# Mutating a minibinder against a GspG domain

Target, from a Planctomycetia protein containing a type II secretion system GspG C-terminal domain: MLLLLAVSPGCNKYDYVLAQTNNLRAISLACQLYHSSYGTYPEELIEPELAPFLGGDFTLLVDEWGNSVNYQVTEKGFVLSSPGPDGESGTDDDIHMTHPEPDQ

Starting binder, 73 residues: NEERKEYAKAVREIKEYLAKLAQELPAQGKKPTEEEKEKYKKEFEEFIKKFEDKFNEKVLRIVSVSFDYILNQ

The predicted pose of the binder on its target:
């Protein structure tokens, strides 16, 4: 089975950052659907009840570089982050996603 | 760097293994017996051994949970 999720149209290189951003979007949607169904956000991403919303694919919770995706429930929603290529949280290569997005 | 590419390749191998299993089990049209589940578990344990040194316990747990979900769905 070929991995086609991160290949951009007209590009013959795999874009790991784009792939991981899309992975975080998928996880975020799953958490939002979970909330729609249960009235709360999941306490942790490895809950069996989240699996249907992830399409049964818990490997989304491992980033493209082999790190676990970080997740924190907040009062209003949640924060997702991927440590990225250097494997260290809080560095320039982290990919973050907050739901709901902060007020502008 | 070359170390990051090795981890990314290992992640891809694990995801491909699990994706293949997720397609093959439903295609059989029945749930595996407990004896068949034990066979799949032994095969998975042999497969994952080569990655135990590359990933921390949290990542290996996620992979194992994913395998268990596929096996018992």
């Amino acid at each position: 089975m070929l991995l086609l999720l991160a290949v951009s149209p007209g590009c013959n290189k795999y874009d790991y950052v784009l792939a991981q951003t899309n992975n975080l979007r998928a996880i975020s949607l799953a958490c939002q659907l979970y909330h729609s169904s249960y009235g709360t956000y999941p306490e942790e991403l490895i809950e069996p009840e989240l699996a249907p919303f992830l399409g049964g694919d818990f490997t989304l919770l491992v980033d493209e570089w082999g790190n676990s995706v970080n997740y924190q429930v907040t009062e209003k929603g949640f924060v997702l982050s991927s440590p990225g290529p250097d494997g260290e949280s809080g560095t320039d290569d982290d990919i973050h996603m907050t739901h709901p997005e902060p007020d502008q | 760097n070359e170390e990051r590419k090795e981890y990314a390749k290992a992640v891809r191998e694990i995801k491909e293994y699990l994706a293949k299993l997720a397609q093959e089990l439903p295609a059989q049209g029945k749930k595996p017996t407990e004896e068949e589940k034990e066979k799949y578990k032994k095969e998975f344990e042999e497969f994952i051994k080569k990655f135990e040194d590359k990933f921390n316990e949290k990542v290996l747990r996620i992979v194992s949970v994913s395998f268990d979900y596929i096996l018992n769905q």

The target's site includes Ile46, Phe58, Thr59, Leu61 and Val62, a loop from Asp63 to Ser68, and outlying Tyr16 and Pro85. The binder faces it with helices 1 and 3. All structures and binding changes here come from computer prediction, not measurement. Each step mutates the template, meaning the best binder so far.

## Helix 3 and helix 1

Step 1. Arg12 in helix 1 hydrogen-bonds to target Tyr16, and Val59 in helix 3 rests on target Val62, Asn67 and Ser68. What follows from Arg12 to Met with Val59 to Ala?

Prediction: The pair is strongly deleterious, leaving no reliable pose. Losing the hydrogen bond, shrinking the valine, or both could be responsible.

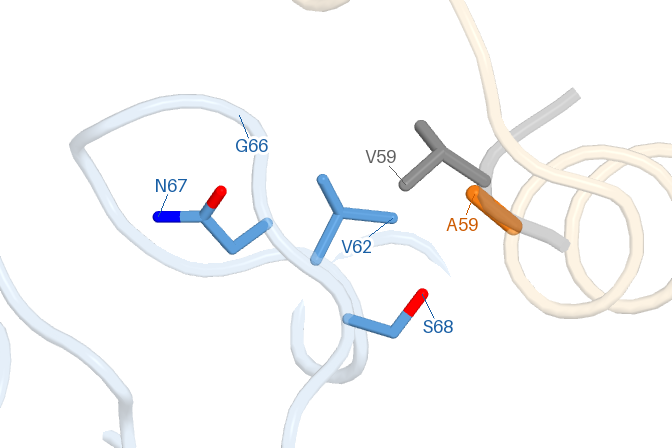
Val59 to Ala beside target Val62, Asn67 and Ser68, with the old side chain gray, the new orange and the target blue. Each close-up shows one of several predicted models, with close polar atoms joined by dashes; the text follows the consensus of the predictions, so the two can differ.

Step 2. Leu25 has no steady target contact, while Val65 lies against target Ile46 and Phe58. How does Leu25 to Gln with Val65 to Gly fare?

Prediction: It falls far behind, with no dependable placement. Glycine probably both removes hydrophobic packing and loosens helix 3.

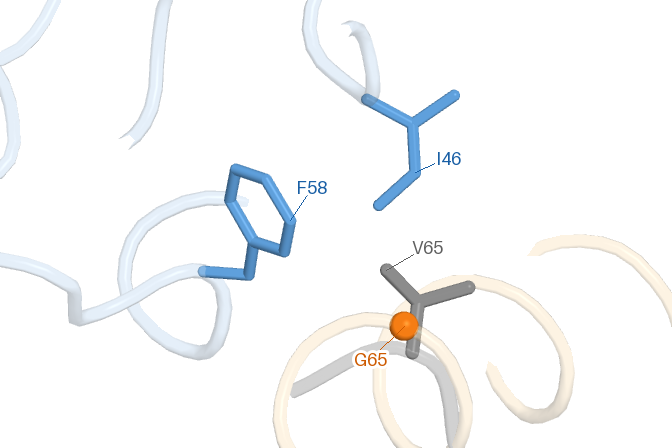
Val65 to Gly near target Ile46 and Phe58.

Step 3. Arg4 leans on target Pro85 and hydrogen-bonds to its backbone; Ala19 has no steady partner. What about Arg4 to Ile with Ala19 to Leu?

Prediction: These mutations are deleterious, and the pose becomes uncertain. Isoleucine lacks arginine's reach and polar tip, which may matter.

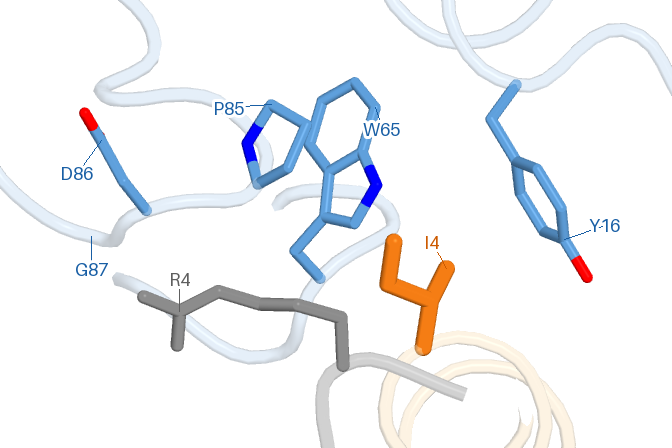
Arg4 to Ile near target Pro85 and Asp86.

Step 4. Ala8 sits against target Tyr16. What does Ala8 to Ser do alongside Arg4 to Val, at the contact with target Pro85?

Prediction: The variant comes out behind, without a trustworthy pose. Both residues form helices less readily than those they replace, one possible cause.

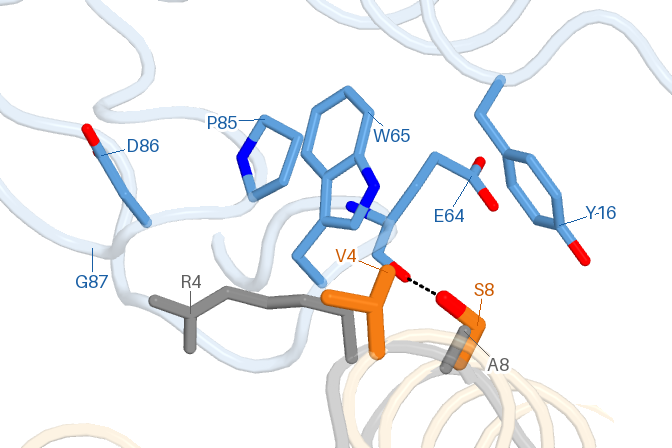
Arg4 to Val and Ala8 to Ser near target Tyr16 and Pro85.

Step 5. The two arginines bond to target Pro85 and Tyr16. What happens with Arg4 to His and Arg12 to Ala?

Prediction: The effect is strongly deleterious, and no clear pose emerges. Removing two positive charges may matter beside this acidic target.

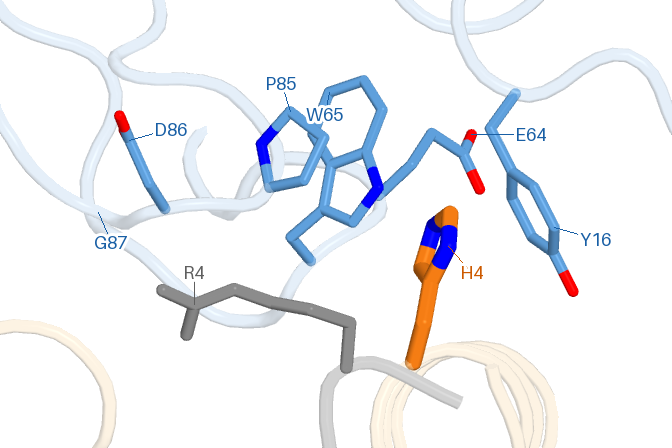
Arg4 to His near target Trp65, Pro85 and Asp86.

## Around target Thr59 and Val62

Step 6. Lys15 contacts target Thr59 and hydrogen-bonds to the backbone of target Thr59 and Val62. How does Lys15 to Gln fare with Ala19 to Val, at a position without steady contact?

Prediction: It lands far behind and cannot be placed reliably. Shorter, uncharged glutamine may be a poor partner for those backbone oxygens.

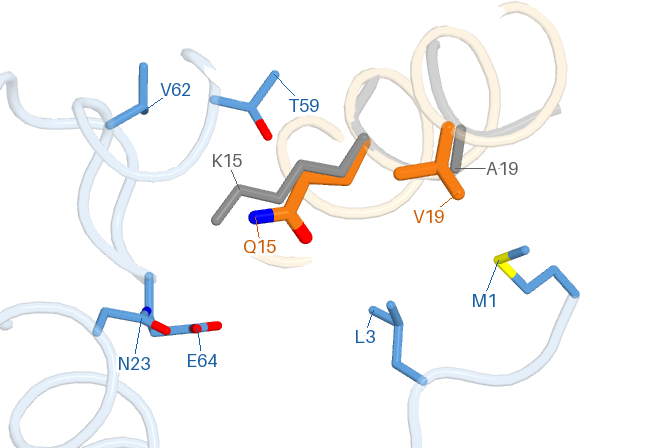
Lys15 to Gln and Ala19 to Val, laid onto the template's pose, near target Thr59 and Val62.

Step 7. Glu16, unlike its neighbor Lys15, has no steady hold on the target. What of Lys15 to Met with Glu16 to Asp?

Prediction: The pair is deleterious, with an unresolved pose. Methionine resembles lysine's stem without the amino group, hinting that the tip matters.

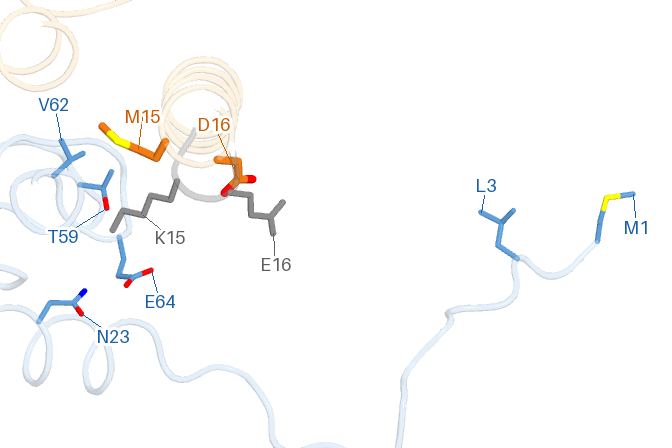
Lys15 to Met and Glu16 to Asp near target Thr59 and Val62.

Step 8. Val11 packs against target Val62, and Arg61 in helix 3 grazes target Ile46. What comes of Val11 to Ala with Arg61 to Glu?

Prediction: The pair is beneficial and becomes the template. Ala11 just brushes target Asp63 and Gly66, and Glu61 settles on target Ile46. Binder Lys15 now packs on target Val62, and binder Leu18 on target Thr59. The smaller residue may let helix 1 sit closer, though neither mutation is tested alone.

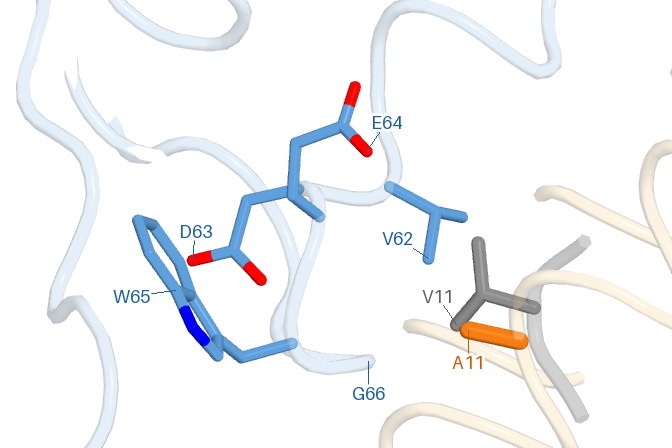
Val11 to Ala beside target Val62, Asp63 and Gly66.

Step 9. Neither loop residue Asn56 nor Val63 in helix 3 steadily touches the target. What about Asn56 to Ser with Val63 to Phe?

Prediction: This comes out ahead, and both mutations are kept. Ser56 remains out of contact, while Phe63 reaches target Val62. That added hydrophobic packing is a plausible, though not isolated, cause.

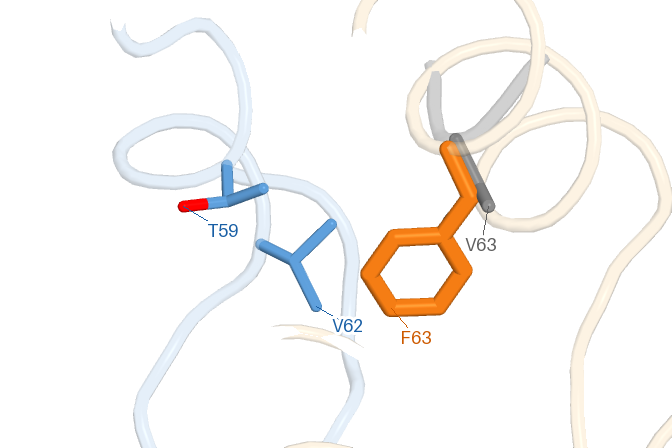
Val63 to Phe near target Thr59 and Val62.

Step 10. Ala8 now skims target Glu64 and Trp65, and Lys15 grips target Thr59 and Val62. How do Ala8 to Pro and Lys15 to Phe fare?

Prediction: Together they are strongly deleterious. Phe15 rests on target Thr59 without either backbone bond, and binder Arg4 and Arg12 lose their hydrogen bonds too. Pro8 only brushes target Glu64 and may distort helix 1.

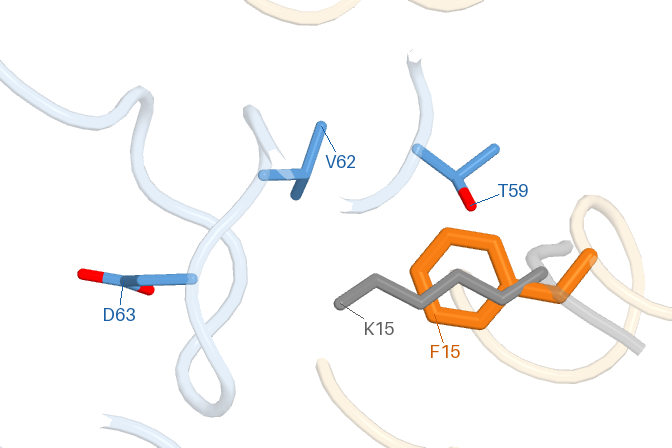
Lys15 to Phe beside target Thr59 and Val62.

Step 11. Arg12 bonds to target Tyr16, and Phe63 covers target Val62. What follows from Arg12 to Ser with Phe63 to Ile?

Prediction: The variant falls behind. Both new side chains seem too short to keep steady contact, and binder Ile62 and Val65 slip off target Ile46.

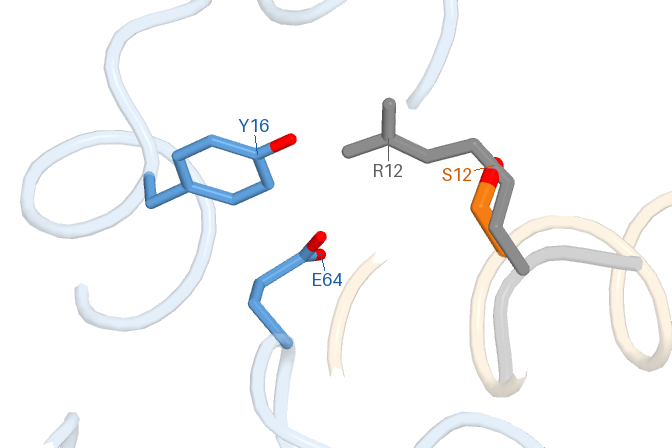
Arg12 to Ser near target Tyr16 and Glu64.

## The target's loops and their neighbors

Step 12. Arg4 holds target Pro85, and Val59 nestles against target Val62, Asn67 and Ser68. What do Arg4 to Lys and Val59 to Asn do?

Prediction: They come out far behind despite new hydrogen bonds. Lys4 bonds to the backbone of target Asp86, and Asn59 to target Ser68 and the Gly66 backbone. Burying a polar amide may cost more than these bonds repay.

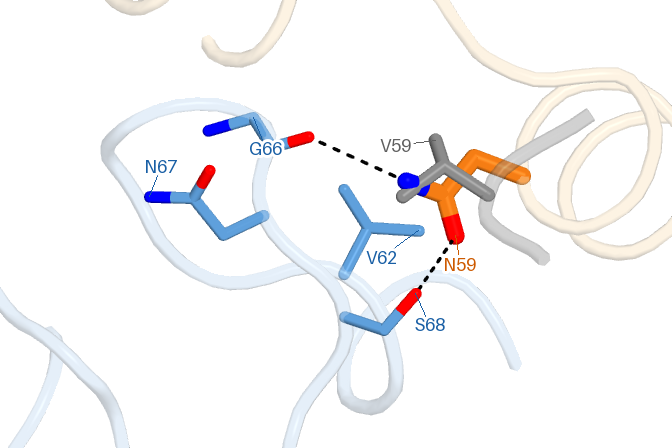
Val59 to Asn among target Val62, Gly66, Asn67 and Ser68.

Step 13. Leu18 touches target Thr59, and Lys58 lies on target Ser68. How does Leu18 to Phe with Lys58 to Arg compare?

Prediction: The pair is deleterious. Phe18 keeps its partner, but Arg58 only skims target Glu44, Ile46 and Ser68, and binder Lys15 stops packing on target Val62. The bulkier residues may fit less snugly.

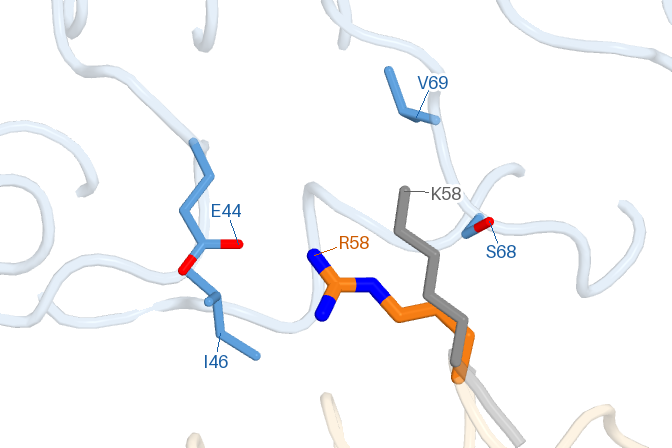
Lys58 to Arg near target Glu44, Ile46 and Ser68.

Step 14. Lys15 bonds to the backbone of target Thr59 and Val62, and Phe63 also meets that valine. What about Lys15 to Arg with Phe63 to His?

Prediction: The effect is strongly deleterious. Arg15 touches target Thr59 but makes neither bond, so charge alone seems insufficient. His63 still meets target Val62, with a more polar ring.

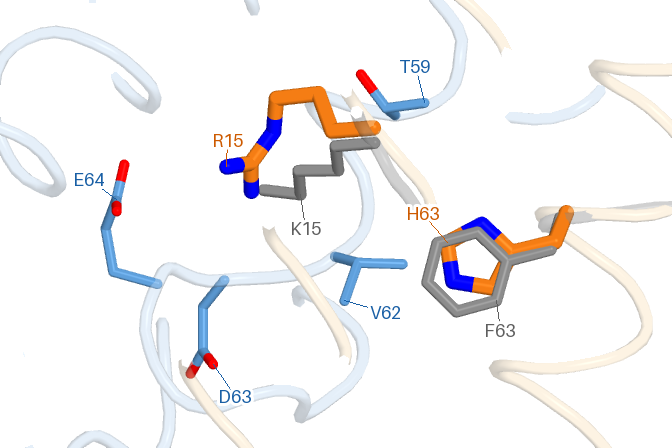
Lys15 to Arg and Phe63 to His around target Thr59 and Val62.

Step 15. Tyr7 in helix 1 grazes target Trp65, and loop residue Phe55 rests on target Gly66. What results from Tyr7 to Lys with Phe55 to Leu?

Prediction: This pair comes out ahead and becomes the template. Lys7 packs on target Gly66, which Leu55 only brushes, and hydrogen-bonds to target Asn67. Binder Ala8 gains target Trp65. A closer fit to this loop may outweigh the lost hydrogen bonds from Arg4, from Arg12, and from Lys15 to target Thr59.

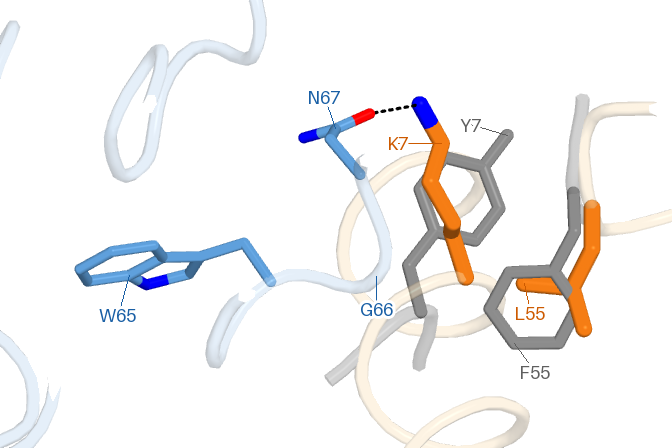
Tyr7 to Lys and Phe55 to Leu beside target Trp65, Gly66 and Asn67.

Step 16. Ala8 lies on target Trp65, and Phe63 now spans target Thr59 and Val62. How do Ala8 to Glu and Phe63 to Glu fare?

Prediction: They are deleterious. Glu8 keeps target Trp65 and bonds to target Tyr16, but Glu63 scarcely reaches its partners, and binder Leu18 leaves target Thr59. The ring's packing is probably missed.

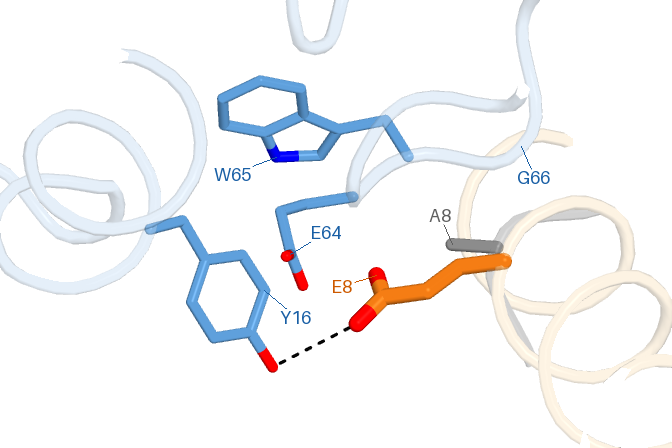
Ala8 to Glu near target Tyr16 and Trp65.

## From target Phe58 to Val62

Step 17. Lys15 retains its bond to the target Val62 backbone, and Val65 packs on target Phe58. What of Lys15 to Ser with Val65 to Gln?

Prediction: The variant comes out behind. Ser15 merely grazes target Met1 and Thr59, and Gln65 shifts to target Ile46. Losing either original contact could explain it.

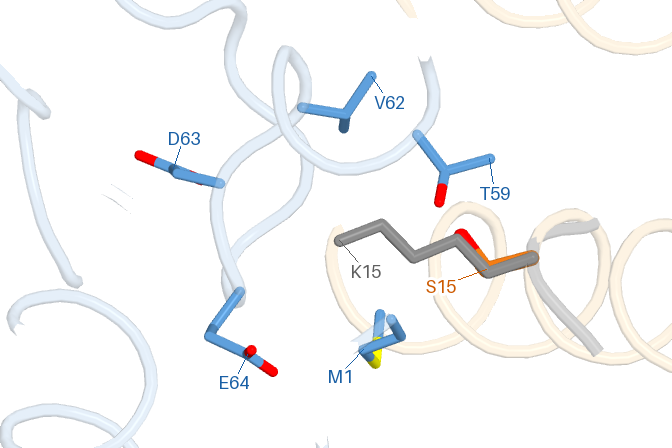
Lys15 to Ser near target Met1, Thr59 and Val62.

Step 18. Lys7 bonds to target Asn67, and Lys15 to target Val62. What happens with Lys7 to Leu and Lys15 to Trp?

Prediction: The pair is strongly deleterious. Leu7 stays on target Gly66 and Trp15 bonds to target Thr59, but both original bonds vanish. The lysines' charged tips likely matter.

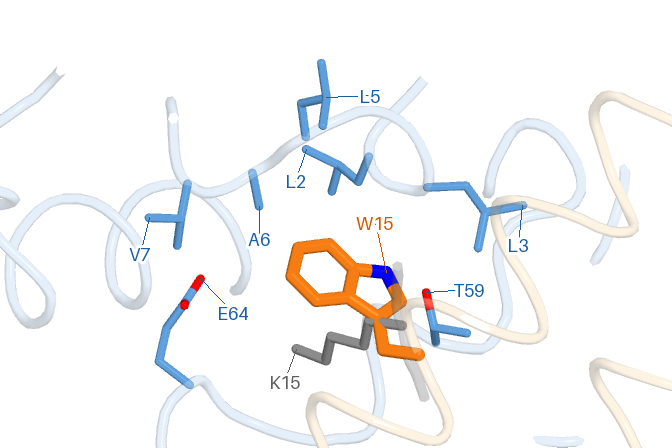
Lys15 to Trp near target Leu3, Thr59 and Glu64.

Step 19. Lys58 now barely reaches target Ser68, and Ser66 skims target Phe58 and Thr59. What do Lys58 to Thr and Ser66 to Asp do?

Prediction: They are about neutral, so the template stays. Thr58 remains marginal. Asp66 packs on target Phe58 and Thr59 and bonds to the Phe58 backbone, but repulsion from nearby target Asp57 may cancel the gain.

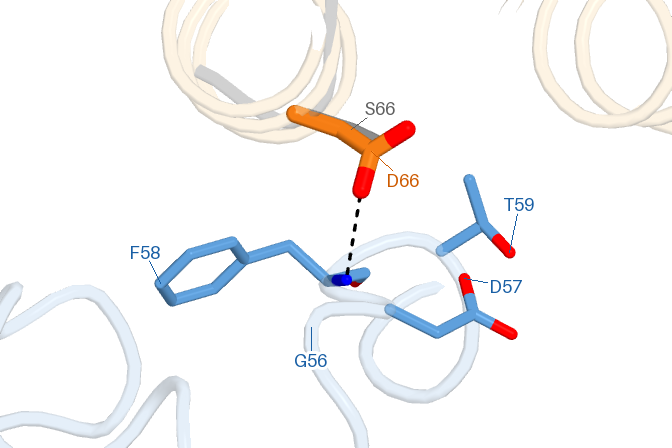
Ser66 to Asp near target Asp57, Phe58 and Thr59.

## What the target favors

The best design, from step 15: NEERKEKAKAAREIKEYLAKLAQELPAQGKKPTEEEKEKYKKEFEEFIKKFEDKLSEKVLEIFSVSFDYILNQ

It carries Tyr7 to Lys, Val11 to Ala, Phe55 to Leu, Asn56 to Ser, Arg61 to Glu and Val63 to Phe. It comes out far ahead of the start in the prediction, with a confidently modelled interface.

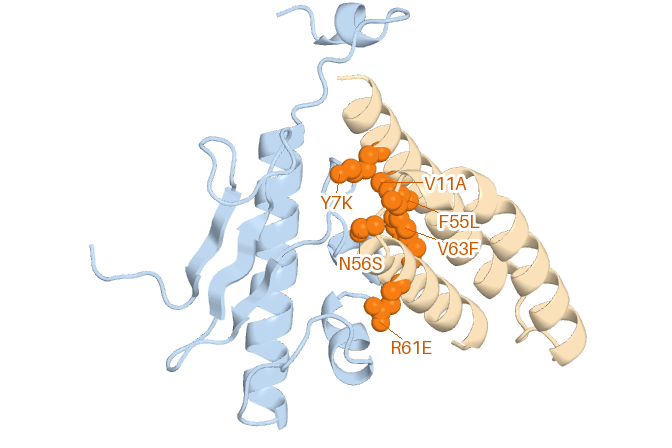
The final complex, with the target pale blue, the binder pale orange and changed side chains as orange spheres.

Because mutations come in pairs, individual preferences are inferences. On helix 3, the predictions favor hydrophobic side chains: Val59, Ile62 and Phe63 around target Val62, and Val65 and Tyr69 on target Phe58. Glu61 lies alongside on target Ile46.

On helix 1, they favor Lys15 bonding to the target Val62 backbone, Lys7 reaching target Asn67, small residues at 8 and 11, and Leu18 on target Thr59. Arg4 and Arg12 seem worth keeping, now against target Asp86 and Tyr16, although their original hydrogen bonds appear dispensable.

The predictions discourage replacing Lys15, even with arginine, putting small or polar residues at binder positions 59, 63 and 65, and placing proline or glycine within these helices. Extra hydrogen bonds offer no predicted gain here when they come with lost hydrophobic packing or a nearby like charge.